The binder covers a surface of the 4'-phosphopantetheinyl transferase Npt from Nocardia iowensis that combines a hydrophobic patch, several loops and a cluster of basic side chains. All structures and effects on binding described here come from computational prediction, and none from measurement at the bench.

Target sequence: MIETILPAGVESAELLEYPEDLKAHPAEEHLIAKSVEKRRRDFIGARHCARLALAELGEPPVAIGKGERGAPIWPRGVVGSLTHCDGYRAAAVAHKMRFRSIGIDAEPHATLPEGVLDSVSLPPEREWLKTTDSALHLDRLLFCAKEATYKAWWPLTARWLGFEEAHITFEIEDGSADSGNGTFHSELLVPGQTNDGGTPLLSFDGRWLIADGFILTAIAYA

Starting binder, a helical minibinder of 69 residues: MEKKNLTEKEVENVVRLIFMVGLKSGKSEEEIKKDIIDYLEKTGNSHLLEKFSPDKFFENVDEYYSFLE

A model of the two together, with the target as the first chain:
């Protein structure tokens, strides 16, 4: 699923089922020693996908550390992103020479709980949701795109990005009652100076997919 | 509010979402706690309050959640 919304040069892996015998890399165990079982499974499953994707990139199956706010620590010269939701985990990775950052997110295809939409949306985004005739849970798609935006933003800035600080617009290229795909554009409403010596962030372009009861969003920023 | 026969796991997933969104939105600990309690009450899941206590989430966020995964 996720490979269809990622450009050439990004390798990925995903698992819809959780293998019974998955273990953390030995050098990762200390990072989750005190974590609750759900966090342990999410950590282990996503990093297993990361090692599968690293293999496709020609990288060894290394331990993936944990930084501030839980940010994955990738091998030197690699950028990537992890995601997990109930019944789904994935990773996407690329060479830093090709992409400056990657952000991916996975969500269940279900409406947001009452009150959550107001916390994650801007007035023009809510207007778009109100005026767009679709059977898809576009409110959850909006949240999914905001999460992918934050995950692409953080590695380049090490700064907070509030939900109100990105304005997401969508194109629906194909859509039915339970599946669809398209693009999204994230306009960044705060200064985008980066720590990598590149041009400041002004916006991201991404793709989305709704399939098999999941929403996926992906940004690969060059 | 529509009545829903959610599994305990589905309820936990919603509670974790309310918690994470509340933190990222700058809500106070008390506001997030109220939102979680209100959700559990509205959905007929008040019996799960001790299991999904907001106080546990605030004691050690990193043991429960990652913002960048």
């Amino acid at each position: 699923m996720i490979e269809t919304i990622l450009p050439a040069g990004v390798e990925s892996a995903e698992l819809l089922e959780y293998p019974e015998d998955l273990k953390a890399h030995p050098a990762e165990e200390h990072l989750i020693a005190k974590s609750v079982e759900k966090r342990r499974r999410d950590f282990i499953g996503a990093r297993h996908c990361a090692r599968l994707a690293l293999a496709e990139l020609g990288e060894p199956p290394v331990a993936i550390g944990k930084g501030e706010r839980g940010a994955p620590i990738w091998p030197r010269g690699v950028v990537g992103s992890l995601t997990h939701c109930d019944g789904y985990r994935a990773a996407a990775v690329a060479h830093k020479m090709r992409f400056r950052s990657i952000g991916i997110d996975a969500e269940p295809h279900a409406t947001l709980p009452e009150g959550v939409l107001d916390s994650v949306s801007l007035p023009p985004e809510r207007e778009w949701l109100k005026t767009t005739d679709s059977a898809l849970h576009l409110d959850r798609l909006l949240f999914c795109a905001k999460e992918a935006t934050y995950k692409a933003w953080w590695p380049l800035t090490a700064r907070w990005l509030g939900f109100e600080e990105a304005h997401i617009t969508f194109e629906i290229e194909d859509g039915s009652a339970d599946s669809g795909n398209g693009t999204f554009h994230s306009e960044l409403l705060v200064p985008g100076q980066t720590n990598d010596g590149g041009t400041p962030l002004l916006s991201f372009d991404g793709r989305w997919l709704i399939a098999d009861g999941f929403i996926l969003t992906a940004i690969a920023y060059a | 509010m529509e009545k829903k026969n959610l599994t305990e796991k589905e309820v936990e997933n919603v509670v974790r979402l309310i918690f994470m969104v509340g933190l990222k939105s700058g809500k106070s600990e008390e506001e997030i706690k109220k939102d979680i309690i209100d959700y559990l009450e509205k959905t007929g899941n008040s019996h799960l309050l001790e299991k999904f206590s907001p106080d546990k989430f605030f004691e050690n966020v990193d043991e429960y959640y990652s913002f960048l995964e």

The binder's first helix lies across target P113, V116, V120 and F143. Its fourth helix passes target V36, and its tail follows target R69 and G70 to finish near target R39, R47 and H84.

The first mutant, S to Y at position 25 with Y to V at position 64, is predicted to impair binding. Binder Y25 rests against target S119 but lacks the serine's hydrogen bond to that backbone, while the smaller V64 no longer reaches target V36. Hydrogen bonds to the target backbone at V36, R69 and G70 also disappear, suggesting a loosened C-terminal end. The starting design remains the parent.

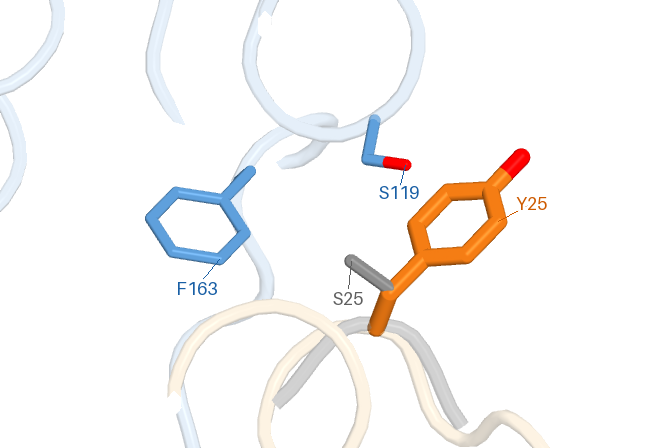
S to Y at position 25 near target S119 and F163, with the old side chain gray, the new one orange and target residues blue. These views use one predicted model apiece and draw its polar contacts as dashes; the description keeps to bonds found in a majority of the models.

Pairing K to S at position 24 with Y to D at position 64 is also predicted to impair binding, and both are dropped. Binder K24 forms a salt bridge with target E147 and lies against target Y150, W160 and F163. Serine, short and neutral, loses E147 and Y150. That loss may outweigh the hydrogen bond binder D64 gains to the backbone of target V36.

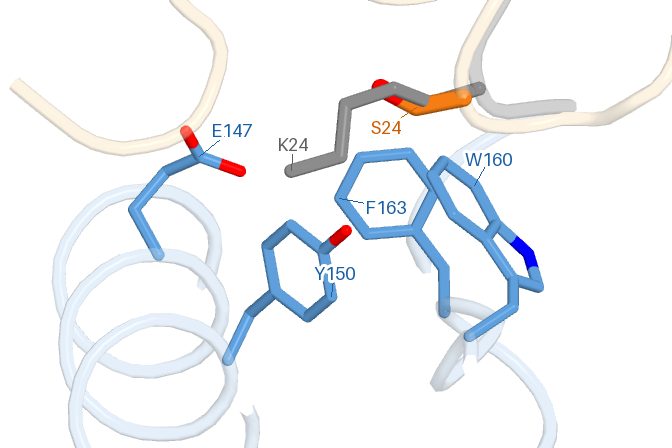
K to S at position 24, with target E147, Y150, W160 and F163.

K to R at position 9 with Y to W at position 39 is predicted to improve binding. Binder R9 keeps the salt bridge to target D86 and now packs against it too, as a broad guanidinium group can. Binder W39 grazes target P113, where tyrosine had no lasting contact. Either could be responsible, and this mutant becomes the parent.

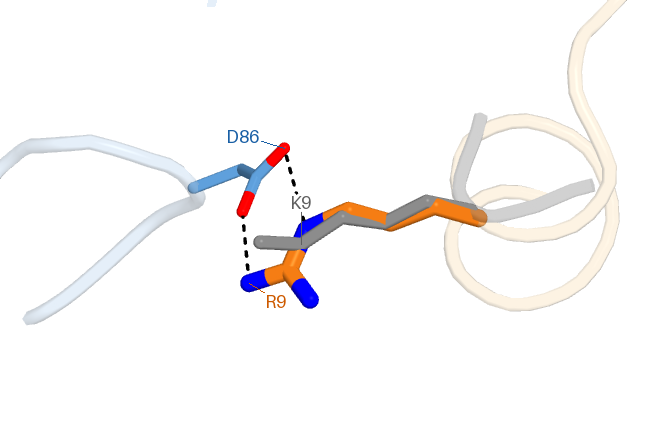
K to R at position 9, beside target D86.

Together, V to M at position 21, E to Q at position 63 and E to M at position 69 are predicted to impair binding severely. The mutant cannot be placed reliably and is discarded. In the parent, binder V21 nestles among target V116, V120, F143 and F163, E63 meets the backbone of target V36, and E69 pairs with target R39 and R47. Crowding at 21 and lost charge at 69 are plausible causes.

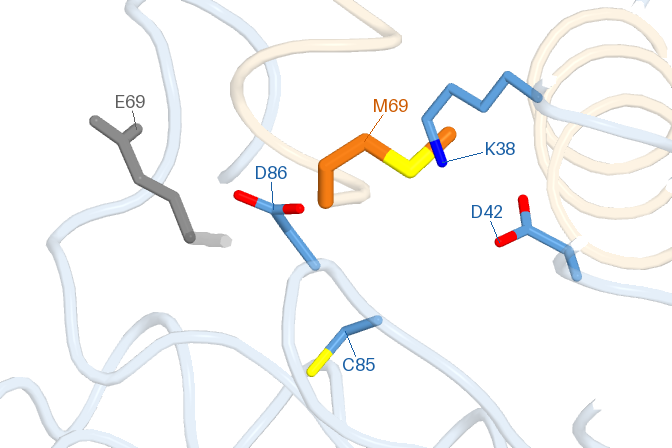
E to M at position 69, with the old binder overlaid on the new pose near target K38, D42, C85 and D86.

Combining V to W at position 21, D to N at position 62 and L to I at position 68 is likewise predicted to impair binding greatly, so the parent stands. Again the pose is uncertain. Binder D62 is peripheral in the parent, which puts suspicion on the other sites: tryptophan may overfill the valine's niche, and beta-branched isoleucine may fit poorly where leucine meets target Y150, K151 and W154.

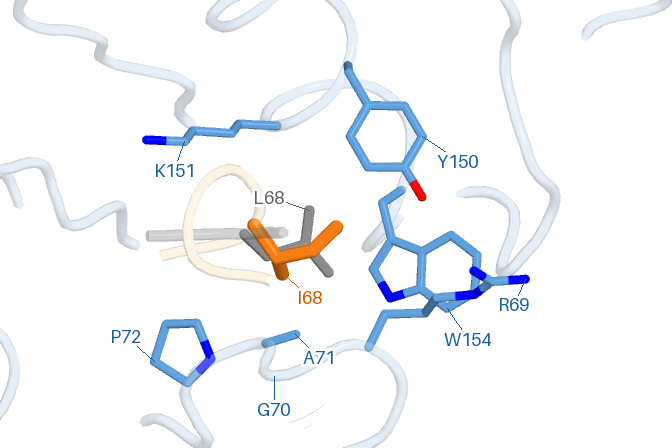
L to I at position 68, with target R69, A71, Y150, K151 and W154.

A mutant with R to D at position 16, M to Y at position 20 and S to N at position 66 is predicted to improve binding slightly. The substitution at 16 removes a positive charge beside target K38, though the aspartate scarcely reaches it. Binder Y20 retains methionine's contact with target F143 and adds a hydrogen bond to target E147. Binder N66 trades a hydrogen bond to target G70 for packing against target R39 and G70. All three carry forward, their separate contributions unknown.

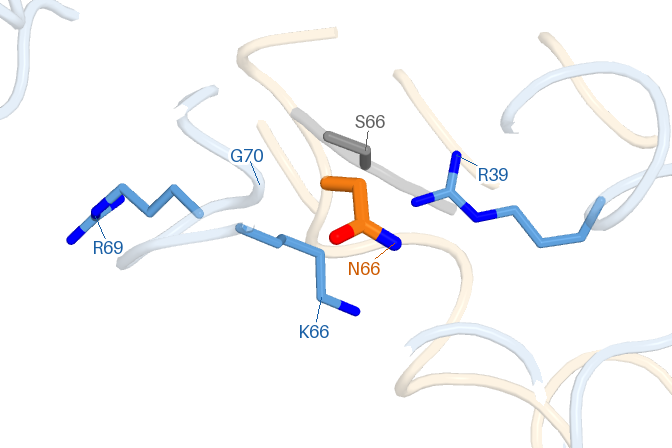
S to N at position 66, with target R39, K66, R69 and G70.

F to V at position 67 with L to Y at position 68 is predicted to impair binding. Binder F67 bonds to the backbone of target R69 and touches target Y150 and W160, nearly all of which valine gives up. Binder Y68 still occupies the leucine's site, but binder E63 and E69 lose their salt bridges to target R39, hinting that the tail has shifted. Neither substitution is kept.

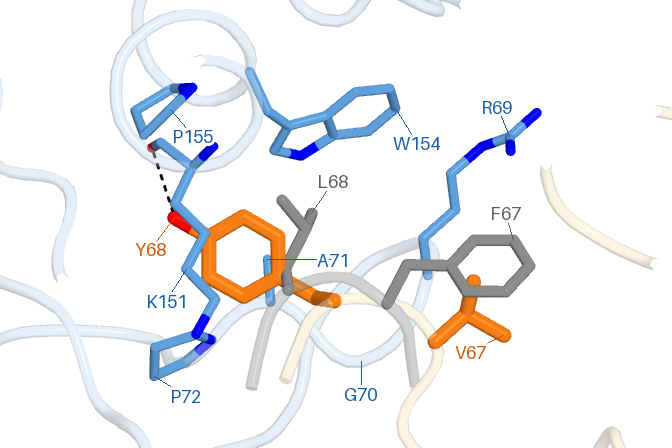
F to V at position 67 and L to Y at position 68, with target R69, A71, P72, K151 and W154.

With F to M at position 57 and E to D at position 63, binding is predicted to improve. Position 57 makes no persistent target contact in either form. The shorter binder D63 keeps a hydrogen bond to target S35 and exchanges the salt bridge with target R39 for packing there and a hydrogen bond to the backbone of target V36. Binder D16, N66 and E69 gain polar contacts with target K38, R39 and H84, respectively. Closer seating may explain the gain, though an internal effect of M57 is possible. This is the new parent.

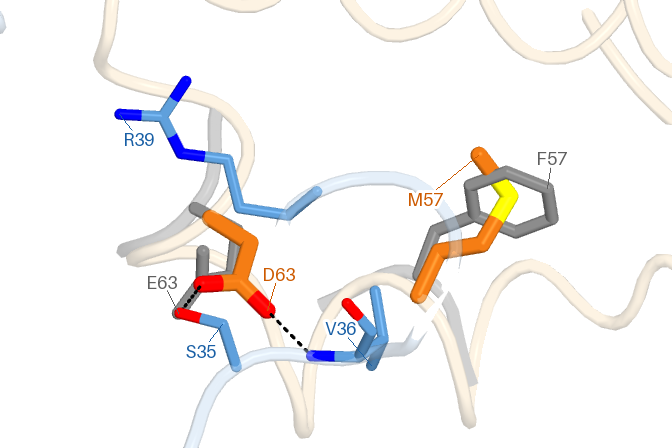
E to D at position 63 and F to M at position 57, with target S35, V36 and R39.

I to V at position 36 with N to H at position 60 leaves predicted binding about the same. Binder position 36 stays off the interface, and histidine leans on target V36 as asparagine does. A new salt bridge from binder D62 to target K34 brings no evident benefit, and the parent is retained.

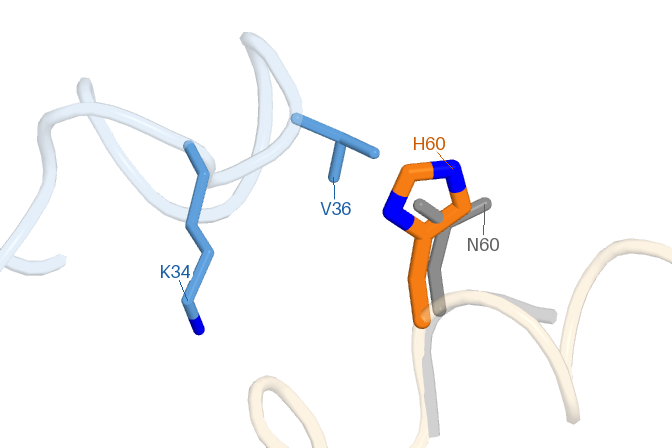
N to H at position 60, with target K34 and V36.

E to K at position 50 and Y to M at position 65 are predicted to make little difference and are not adopted. This fits their locations: binder position 50, in the third helix, has no stable target contact, and either side chain at 65 only brushes target R69 and G70.

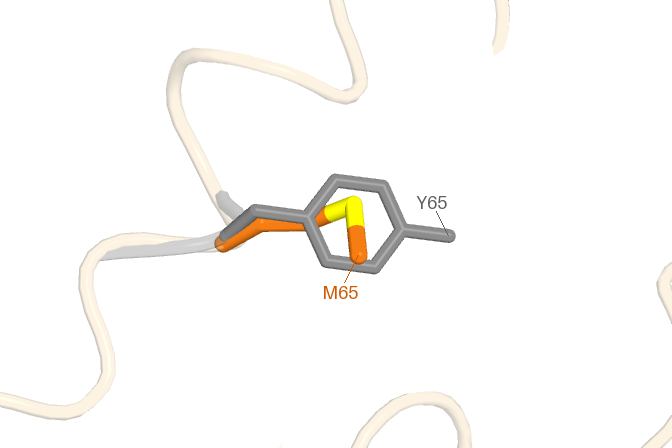
Y to M at position 65, with no target residue near enough to be drawn.

After K to R at position 24 and Y to I at position 65, predicted binding is essentially unchanged. Unlike serine, binder R24 preserves both the salt bridge to target E147 and the full aromatic packing, and it adds a hydrogen bond to the backbone of target L161. Either long cation appears to serve. Position 65 remains marginal, and the parent stays.

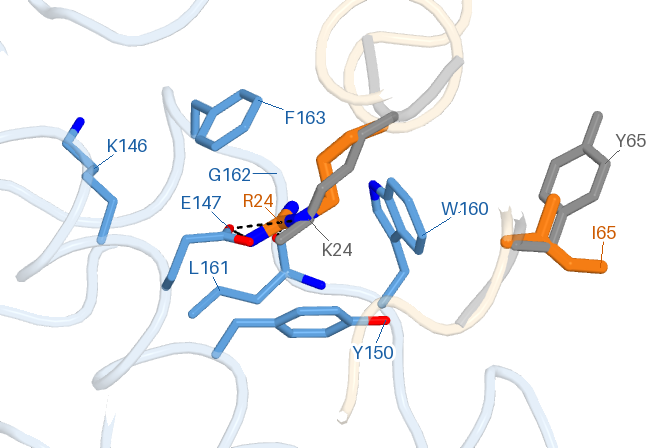
K to R at position 24 and Y to I at position 65, with target E147, Y150, W160, L161 and F163.

W to I at position 39 with E to Q at position 69 is predicted to impair binding, and the mutant is set aside. Glutamine has glutamate's shape without its charge, and it contacts target L82 in place of the salt bridges to target R39 and R47 and the hydrogen bond to target H84. This is the likelier cause, although binder I39 also loses tryptophan's faint contact with target P113.

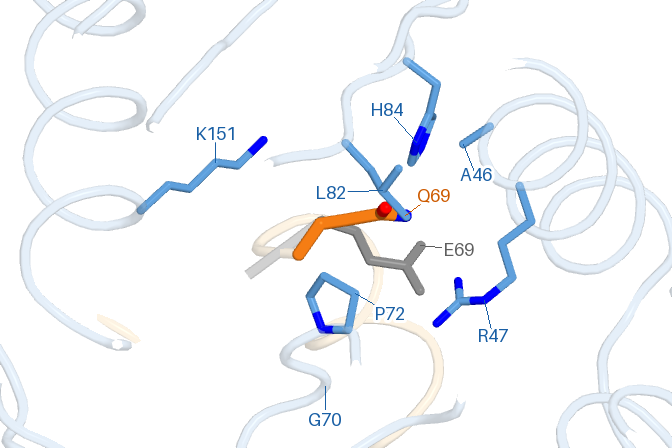
E to Q at position 69, with target R47, L82, H84 and K151.

E to S at position 2 with L to W at position 17 is predicted to impair binding sharply. Position 2 is off the interface throughout. Binder L17 sits on target P113 and F143, and tryptophan extends to target L112, V116 and R140 as well. Yet binder R9 and N13 let go of target D86, suggesting that the bulky ring displaces the first helix. The parent is kept.

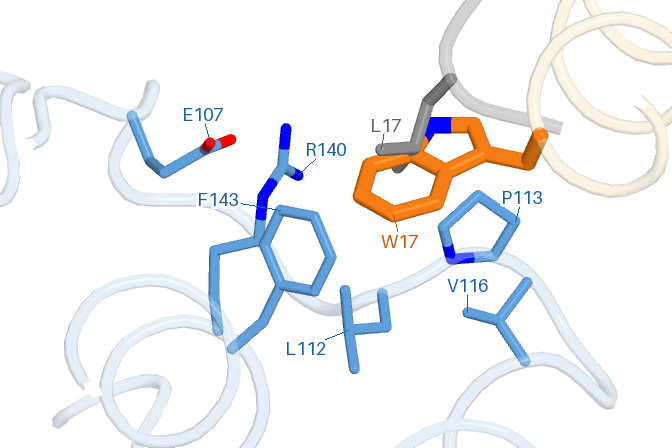
L to W at position 17, with target L112, P113, V116, R140 and F143.

Y to W at position 65 with L to E at position 68 has little net effect on predicted binding and is not carried forward. Binder E68 leaves the leucine's site by target Y150 and W154 for target R39, R47 and H84, the partners of binder E69 in the parent. Position 65, previously marginal, now engages target R69, G70 and W160. The tail seems to slip register, offsetting its losses while still supplying an acid to the basic site.

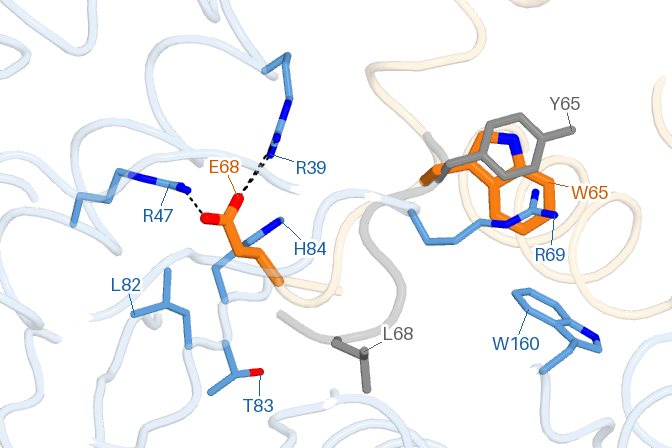
L to E at position 68 and Y to W at position 65, with the old binder overlaid on the new pose near target R39, R47, R69, H84 and W160.

The best design is the standing parent, which differs from the start by R9, D16, Y20, W39, M57, D63 and N66. It is predicted to bind far better than the starting binder, with a confidently modelled interface.

Final sequence: MEKKNLTEREVENVVDLIFYVGLKSGKSEEEIKKDIIDWLEKTGNSHLLEKFSPDKMFENVDDYYNFLE

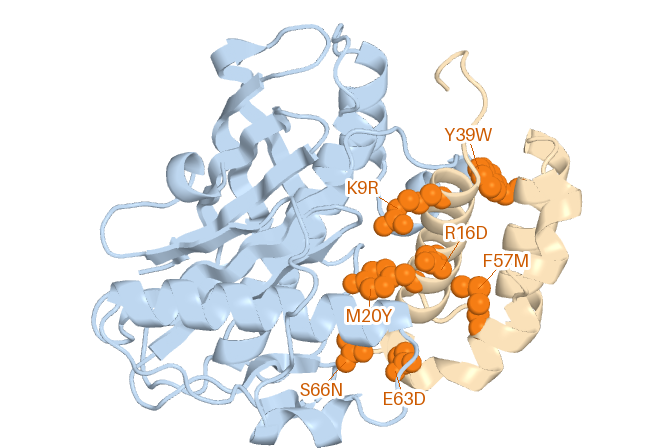
The whole final complex, with the target pale blue, the binder pale orange and side chains that differ from the start as orange spheres.

Along the binder's first helix, the predictions favor modest aliphatic side chains, L17 and V21, on the patch around target P113 and F143. Polar partners flank them: binder R9 and N13 for target D86, D16 for target K38, and Y20 plus lysine or arginine at 24 for target E147. Toward the C terminus they favor a short acid at 63 beside target S35 and V36, asparagine at 66 by target R39, and F67 and L68 holding the backbone of target R69 while covering nearby aromatics. The tail should deliver a carboxylate to target R39 and R47, normally from position 69.

Binder positions 36, 50, 60 and 65 tolerate the substitutions tried. The things to avoid, all inferred from mutants with several substitutions, are extra bulk at 17 or 21, a short neutral residue at 24, loss of the aromatic ring at 67, and a tail with no acid for the target's arginines.